The target is a DUF2023 domain-containing protein from the FCB group.

Target sequence: MNVFLHHIYEYEKGIRKLVLHTLHKKHEEFVINRLKSCDIPYIIQYLDNDRFNVFFGNELCIATLERIGNKPLNRFSPEEDFILGIMLGYDRLIQCERYLKTSNKKEKQNESFDKLRINNRKYAVNG

Starting minibinder: MTKLEKKLKKIEKKLKEIFKYKYFGYEVQSAYSDILDLFEENGVSDDKEDEIEDALDAINLMSTSHGKAFAEEVLGIKDEKDIIKKLKKIL

Folding the sequences together gives this model.
């Protein structure tokens, strides 16, 4: 629990605007009671392995997560994943690199290299 | 090499890369998830998980300089060796 309490300290000091922390279910009551007593917005996401994710932080960050929807992190699109990583305060350049890699894989899966040929065909038709 | 040893070696490699390249973010979450899966697969008791809970949770802190300082100064976690040593004692 020392790390959870330090995350609250960092949030209250403005160092983090949104925290993601994975905890065993046995800590759930303590975590929720502490967040409520501190008047900190939060979302609980239960996991299959007797653990849960808690997201807590600024109301704008929590509202953004609510709009994305309560789903496993592996179901986030590359864009949703980027938004979350930025809100969590992860290194921005690393998050950009991750986004470029994951969105490129999604693009290759959903669209053929024929999009590049479509662009070349567009030039040929127009020229 | 056993199935456990193979999986632990992969986790160790992930941790080494995270600390070497300062990939403190989603890569930390991925490594944490692999560790928890390995604990479940090998019947690691809640008591044993509690012994290193702060050390595992410290990985989540290292995306900020304040969190890294807390991990180093309060929890004694400076690099992946501090975590790998604890994992090997439990597994």

All structures described here, and all gains, losses and ties in binding, are computed estimates rather than measurements.

## Round 1: Y23R and N60K

Binder loop residue Y23 grazes target I94, while N60, on helix 3, lightly touches target H7, R16, H21 and T22. In the Y23R/N60K variant, predicted recognition of the target is poorer, so the starting design remains the parent sequence.

The K60 backbone hydrogen-bonds to target R16, but binder T64 loses its hold on that arginine. R23 lies near target R98 and K101, where repulsion between positive charges probably adds to the cost.

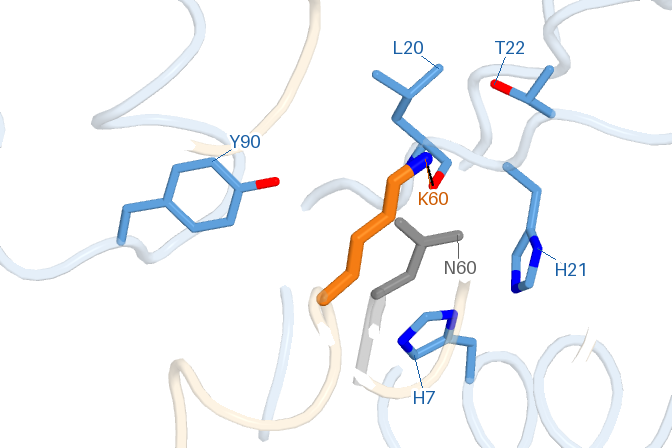
N60K, with the old side chain in gray, the new one in orange, and target H7, L20, H21, T22 and Y90 in blue. Throughout, dashed lines are the polar contacts of just the one model drawn; the text counts only contacts that most of the models share.

## Round 2: S63A and F70L

S63, on helix 3, hydrogen-bonds to target R16 and rests against Y90; F70, on helix 4, covers target N2 and H6. The modelled interface with S63A and F70L is likely worse than that of the parent sequence.

A63 has no hydroxyl and keeps no stable contact, and the smaller L70 reaches only target H6. Binder L61 and G67 also lose contacts, suggesting that the trimming loosens the surrounding patch.

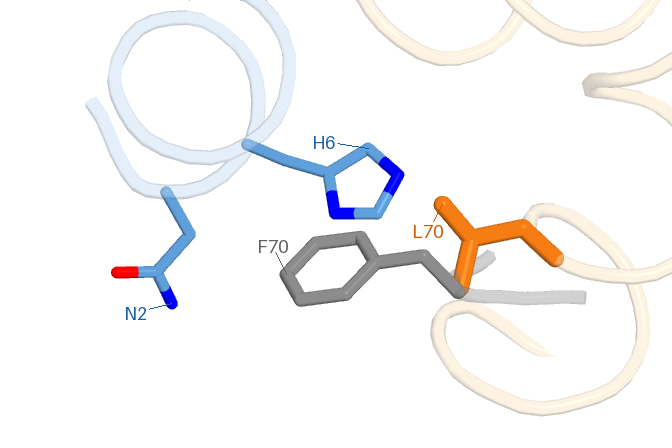
F70L beside target N2 and H6.

## Round 3: D37N and D50L

D37, on helix 2, brushes target N49, and D50, on helix 3, forms a salt bridge with target K26. In terms of predicted binding, D37N/D50L is neither a gain nor a loss, and the parent sequence stays.

N37 has no lasting partner, and L50 only skims target K26 and H27. The salt bridge may be dispensable, or offset by new contacts such as binder F24 against target L88.

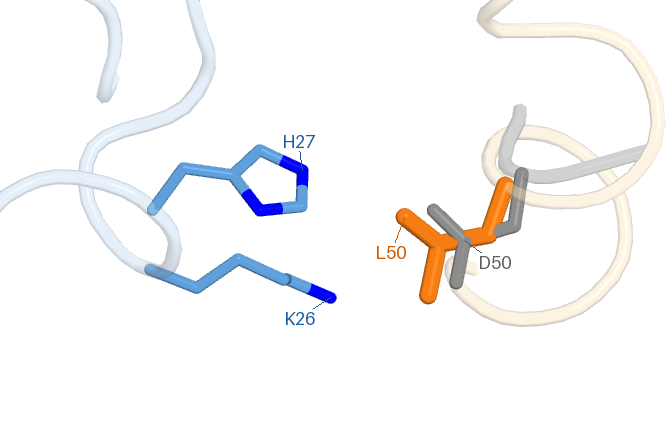
D50L near target K26 and H27.

## Round 4: D57I and G67A

D57, on helix 3, lies against target V3 and H21, while the backbone of G67, on helix 4, hydrogen-bonds to target E10. The D57I/G67A mutant looks like a large step backward in the prediction.

The binder cannot be placed reliably, so no contacts explain the result. A branched isoleucine or an added methyl group might crowd a close fit.

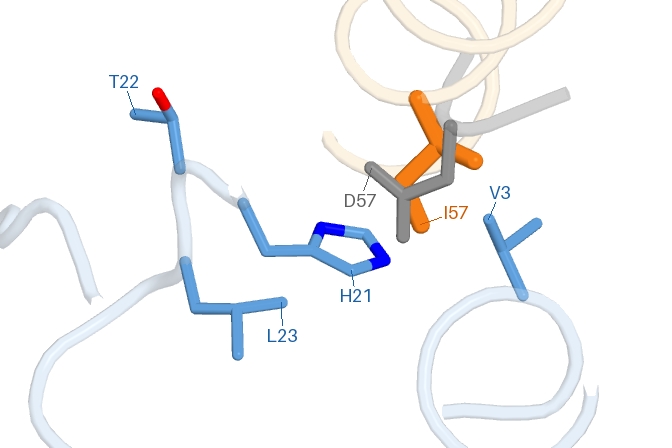
D57I with target V3, H21, T22 and L23.

## Round 5: F24D and S63T

Binder loop residue F24 just reaches target Y90, and binder S63 contacts both Y90 and R16 of the target. Introducing F24D and S63T is expected to lower binding.

T63 keeps the serine's interactions, and D24 still grazes Y90, so the contacts offer little explanation. One possibility is that a carboxylate is poorly suited to the space the phenyl ring occupied.

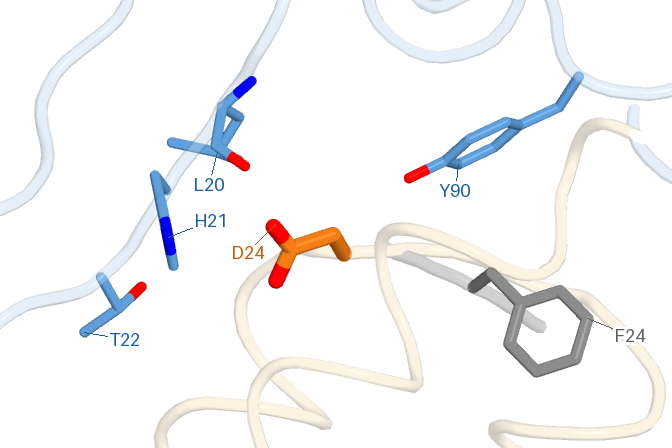
F24D near target L20, H21, T22 and Y90, with the old binder superimposed on the new pose.

## Round 6: E53Q and A58H

On helix 3, E53 touches and hydrogen-bonds to target H27, and A58 sits at the edge of target V3. With E53Q and A58H, the modelled binder may well hold the target less avidly.

Q53 turns to the target's T22 backbone and L23, while H58 finds no steady partner. Losing the negative charge or accommodating the histidine could outweigh the contacts gained.

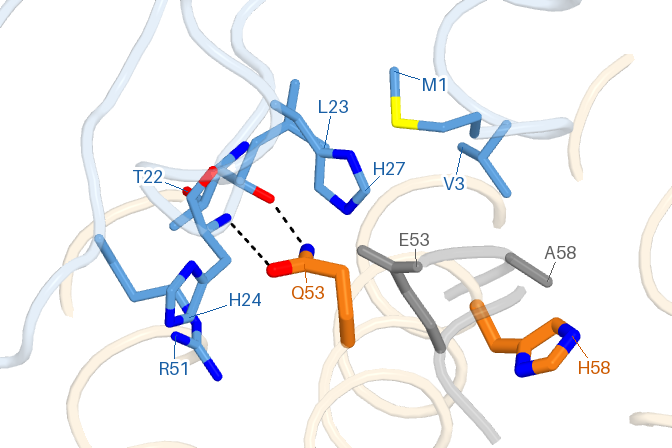
E53Q and A58H among target V3, T22, L23, H27 and R51.

## Round 7: Y26R and D50W

Y26, on helix 2, nestles against target D81, L84 and R98 and hydrogen-bonds to the D81 backbone. Binder D50 pairs with target K26. In the Y26R/D50W variant, computed recognition of the target is poorer.

R26 touches target N74 and forms a salt bridge with D81, but also approaches the positive R98. W50 gives up a salt bridge for glancing contact with target M1 and H27. Repulsion and lost aromatic packing may both contribute.

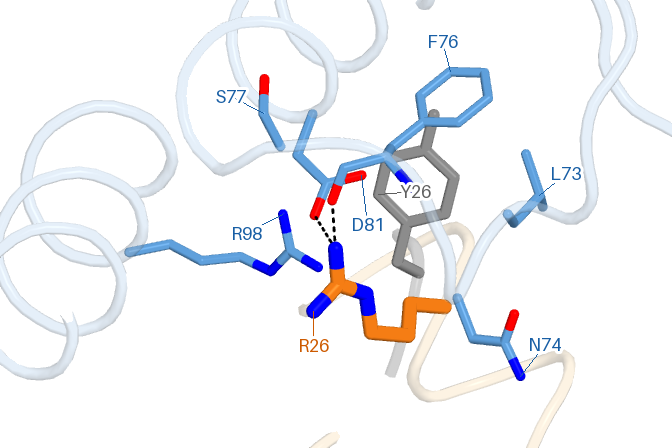
Y26R near target L73, N74, D81 and R98, with the old binder superimposed on the new pose.

## Round 8: Q29L and E49D

Q29, on helix 2, lightly touches target L20 and T22, and E49, on helix 3, makes a salt bridge with target R51. The predicted interface for Q29L/E49D is likely far worse than that of the parent sequence.

No trustworthy arrangement of the complex emerges, leaving the cause open. Leucine removes a polar amide, and aspartate may be too short to reach the arginine.

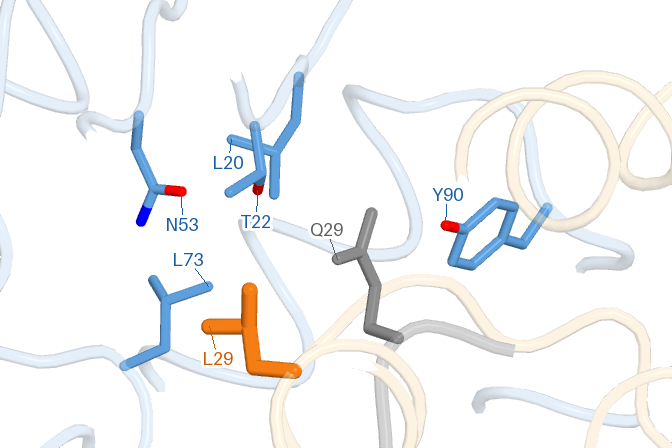
Q29L with target L20, T22, N53, L73 and Y90.

## Round 9: L36F and D57N

L36, on helix 2, leans on target R51, and binder D57 meets target V3 and H21. In terms of predicted binding, L36F/D57N is an improvement, and both mutations enter the parent sequence.

F36 still rests on R51. N57 keeps its packing and adds hydrogen bonds to target H21 and the T22 backbone, while binder E53 and D54 gain contacts nearby. An amide can donate hydrogen bonds where a carboxylate cannot, which plausibly helps, although neither mutation is tested alone.

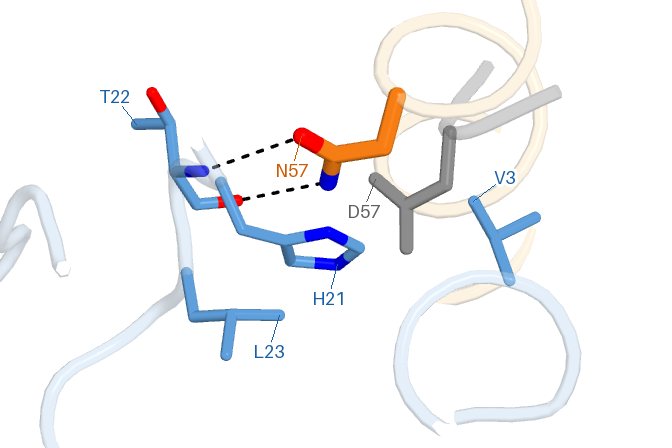
D57N beside target V3, H21, T22 and L23.

## Round 10: L61Y and S63M

L61, on helix 3, fits against target V3, H6 and H7. Both its backbone and binder S63 hydrogen-bond to target R16. The L61Y/S63M mutant looks like a wash in the prediction and is not carried forward.

Y61 spreads across target H7, R16, V19 and Y90 and bonds to the L20 backbone; M63 meets target I94. Binder F36, E49 and E53 lose their contacts with target R51, perhaps cancelling these gains.

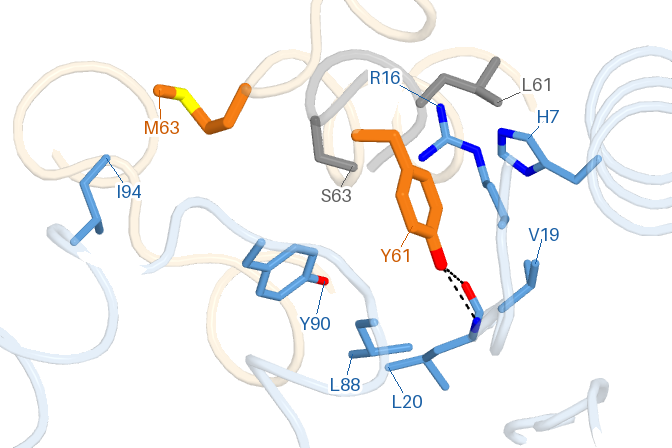
L61Y and S63M among target H7, R16, V19, L20, Y90 and I94.

## Round 11: Q29T and D54W

In the current parent sequence, Q29 hydrogen-bonds to target T22 and N53 and touches L73. D54, on helix 3, bonds to the target's M1 backbone and contacts V3. Introducing Q29T and D54W is predicted to lower binding sharply.

W54 lies across target M1, V3, F4, L23 and H27, but both positions lose their hydrogen bonds, and binder E53 loses its salt bridge to target R51. Broader packing apparently cannot replace these polar interactions.

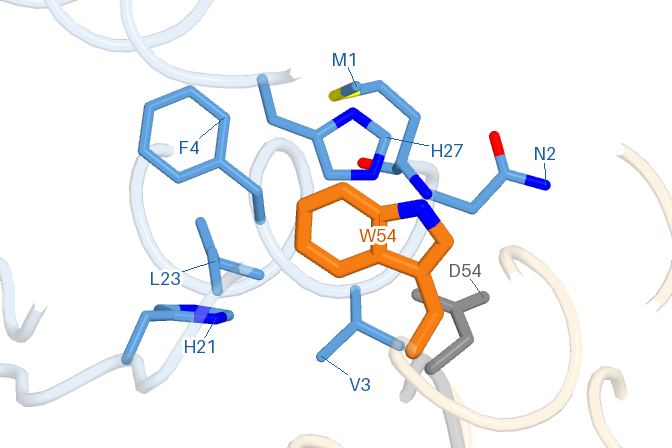
D54W with target M1, V3, F4, L23 and H27.

## Round 12: Y26K and D54E

Binder Y26 now rests on target L73 and N74, while binder D54 holds the target's M1 backbone and touches V3. With Y26K and D54E, the modelled binder may well bind more avidly, and both mutations join the parent sequence.

Binder K26 retains the L73 contact. E54 hydrogen-bonds to the backbone of target M1, N2 and V3, its extra length probably bringing the carboxylate to exposed amides at the start of a helix. Binder Y32 also engages target R51, though N57 loses its bond to target H21. Either mutation could contribute to the gain.

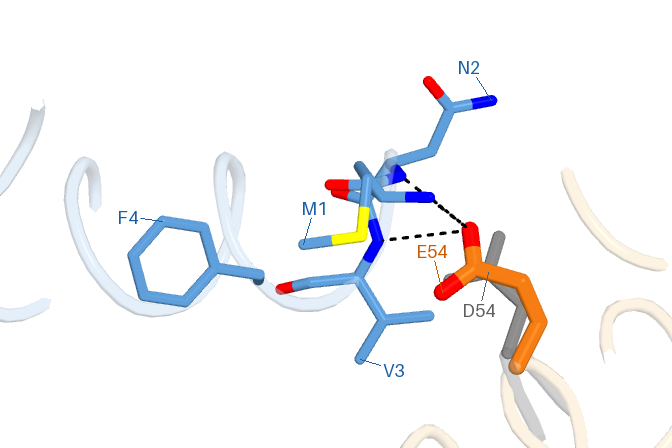
D54E beside target M1, N2, V3 and F4.

## Round 13: A58F and L61Y

Binder A58 grazes target V3, and binder L61 sits against target V3, H6 and H7. In the A58F/L61Y variant, predicted recognition of the target is much poorer.

F58 gains nothing, and Y61 keeps only target H7 and the backbone bond to R16. Binder G67 and F70 lose their contacts. Because L61Y is tolerated in round 10, albeit in another background, suspicion falls on the bulk at position 58.

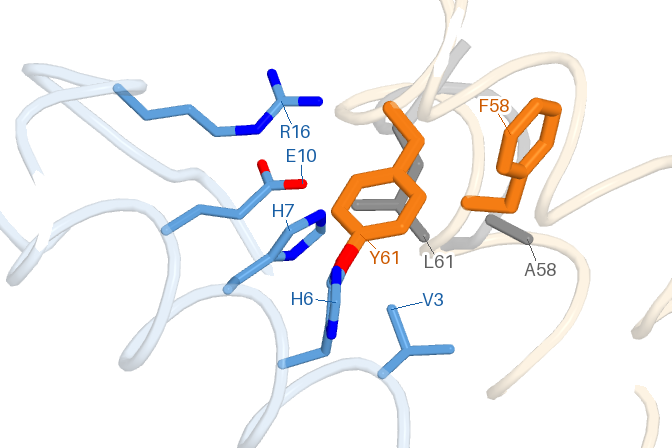
L61Y and A58F near target V3, H6, H7, E10 and R16.

## Round 14: E27W and A58W

E27, on helix 2, forms a salt bridge with target R98, and binder A58 borders target V3. The computed interface for E27W/A58W is likely far worse than that of the parent sequence.

W27 lies against R98 without balancing its charge, and W58 scarcely reaches V3 despite its size. Binder Y32 releases target R51, suggesting that the disturbance spreads along helix 2.

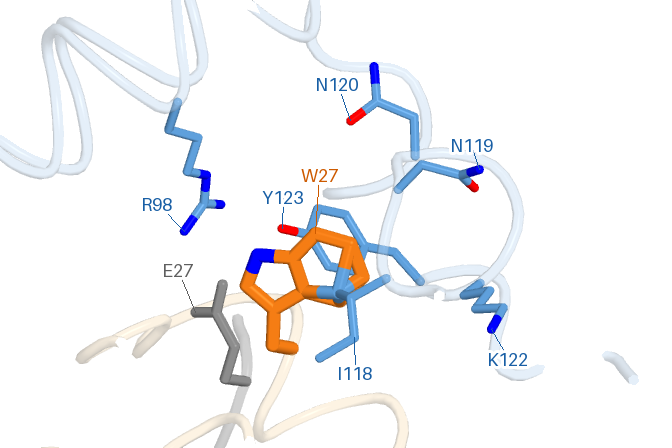
E27W with target R98, I118, N119, N120, K122 and Y123.

## Round 15: K22F and A58L

Binder loop residue K22 contacts target I94, while A58 makes its usual slight contact with target V3. In terms of predicted binding, K22F/A58L is a large step backward.

F22 keeps the I94 contact and L58 presses on V3, yet binder Y32 again loses target R51. A larger residue at position 58 may shift how the binder sits.

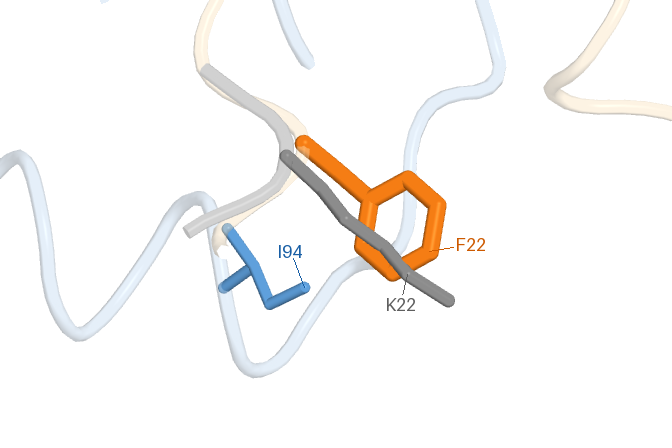
K22F beside target I94.

## Round 16: F36L and E54D

These mutations restore two starting residues. Binder F36 rests on target R51, and E54 grips the backbone of target M1, N2 and V3. In the prediction, the F36L/E54D mutant looks like a step backward.

L36 still touches R51, but D54 bonds only to M1. This supports the value of glutamate's reach, without excluding a contribution from phenylalanine.

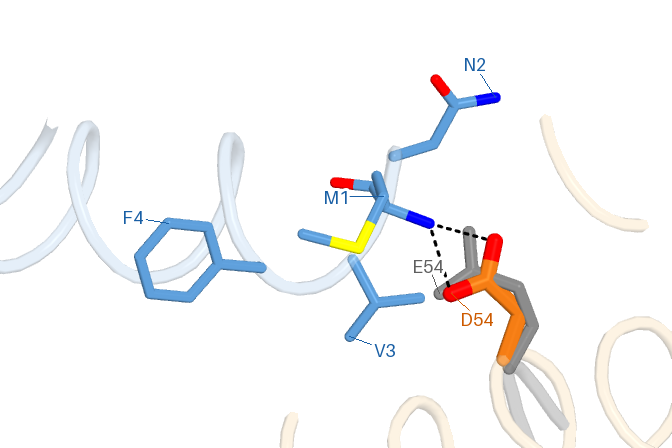
E54D near target M1, N2, V3 and F4.

## Round 17: A58I and F70M

Binder A58 brushes target V3, and binder F70 covers target N2 and H6. Introducing A58I and F70M is expected to lower binding substantially.

I58 settles against V3 and M70 keeps the ring's partners, while binder T64 loses its hydrogen bond to target R16. These modest changes hardly explain so large a drop, although crowding at position 58 would fit the earlier rounds.

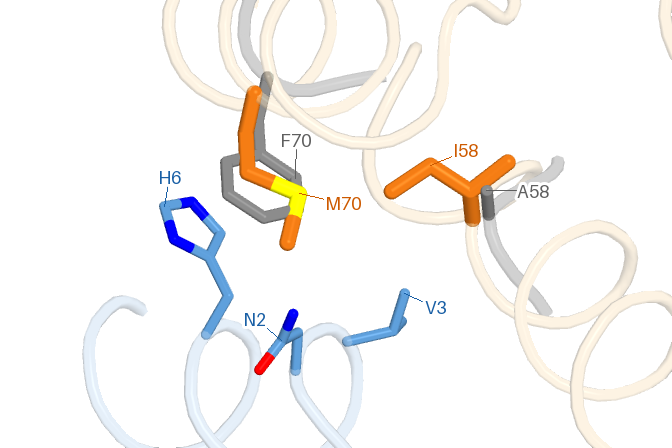
F70M and A58I with target N2, V3 and H6.

## Round 18: D50G and A58L

On helix 3, D50 pairs with target K26, and A58 skims target V3. With D50G and A58L, the modelled binder may well bind far less avidly.

G50 makes no stable contact, L58 meets V3, and binder Y32 loses target R51, as in round 15. Glycine may weaken the helix, but loss of the salt bridge is tolerated in round 3, making A58L the likelier cause.

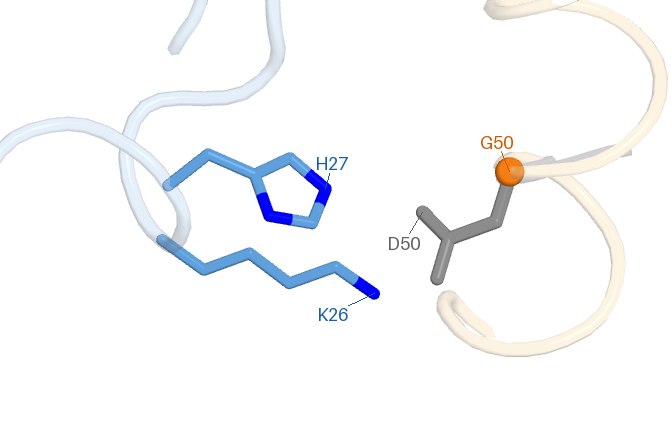
D50G beside target K26 and H27.

## The resulting design

The best design is that of round 12, carrying Y26K, L36F, D54E and D57N. It ranks far above the start, and its interface is predicted with confidence.

Final sequence: MTKLEKKLKKIEKKLKEIFKYKYFGKEVQSAYSDIFDLFEENGVSDDKEDEIEEALNAINLMSTSHGKAFAEEVLGIKDEKDIIKKLKKIL

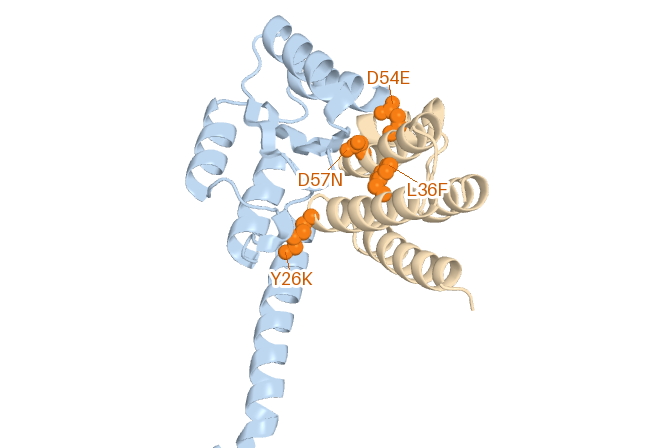
The whole final complex, with the target in pale blue, the binder in pale orange and side chains that differ from the start as orange spheres.

The predictions favor a binder whose helix 3 offers well-placed polar groups to the target's backbone: glutamate at position 54 for target M1 to V3, and asparagine at 57 for target T22. They also favor surrounding target R51 with acidic E49 and E53 and aromatic Y32 and F36. On helix 2, lysine is accommodated at 26, Q29 supplies an amide for target N53, and E27 complements target R98.

Farther along, the favored binder has a hydrophobic residue at 61 against target V3, H6 and H7, and small hydroxyl-bearing residues at 63 and 64 for target R16. It keeps glycine at 67 beside target E10 and phenylalanine at 70 over target N2 and H6.

The predictions argue against placing arginine near target R98 or trading the hydrogen bonds at binder positions 29 and 54 for packing. Above all, they favor keeping alanine at 58: although each replacement comes with a second mutation, every variant with a larger residue there fares worse.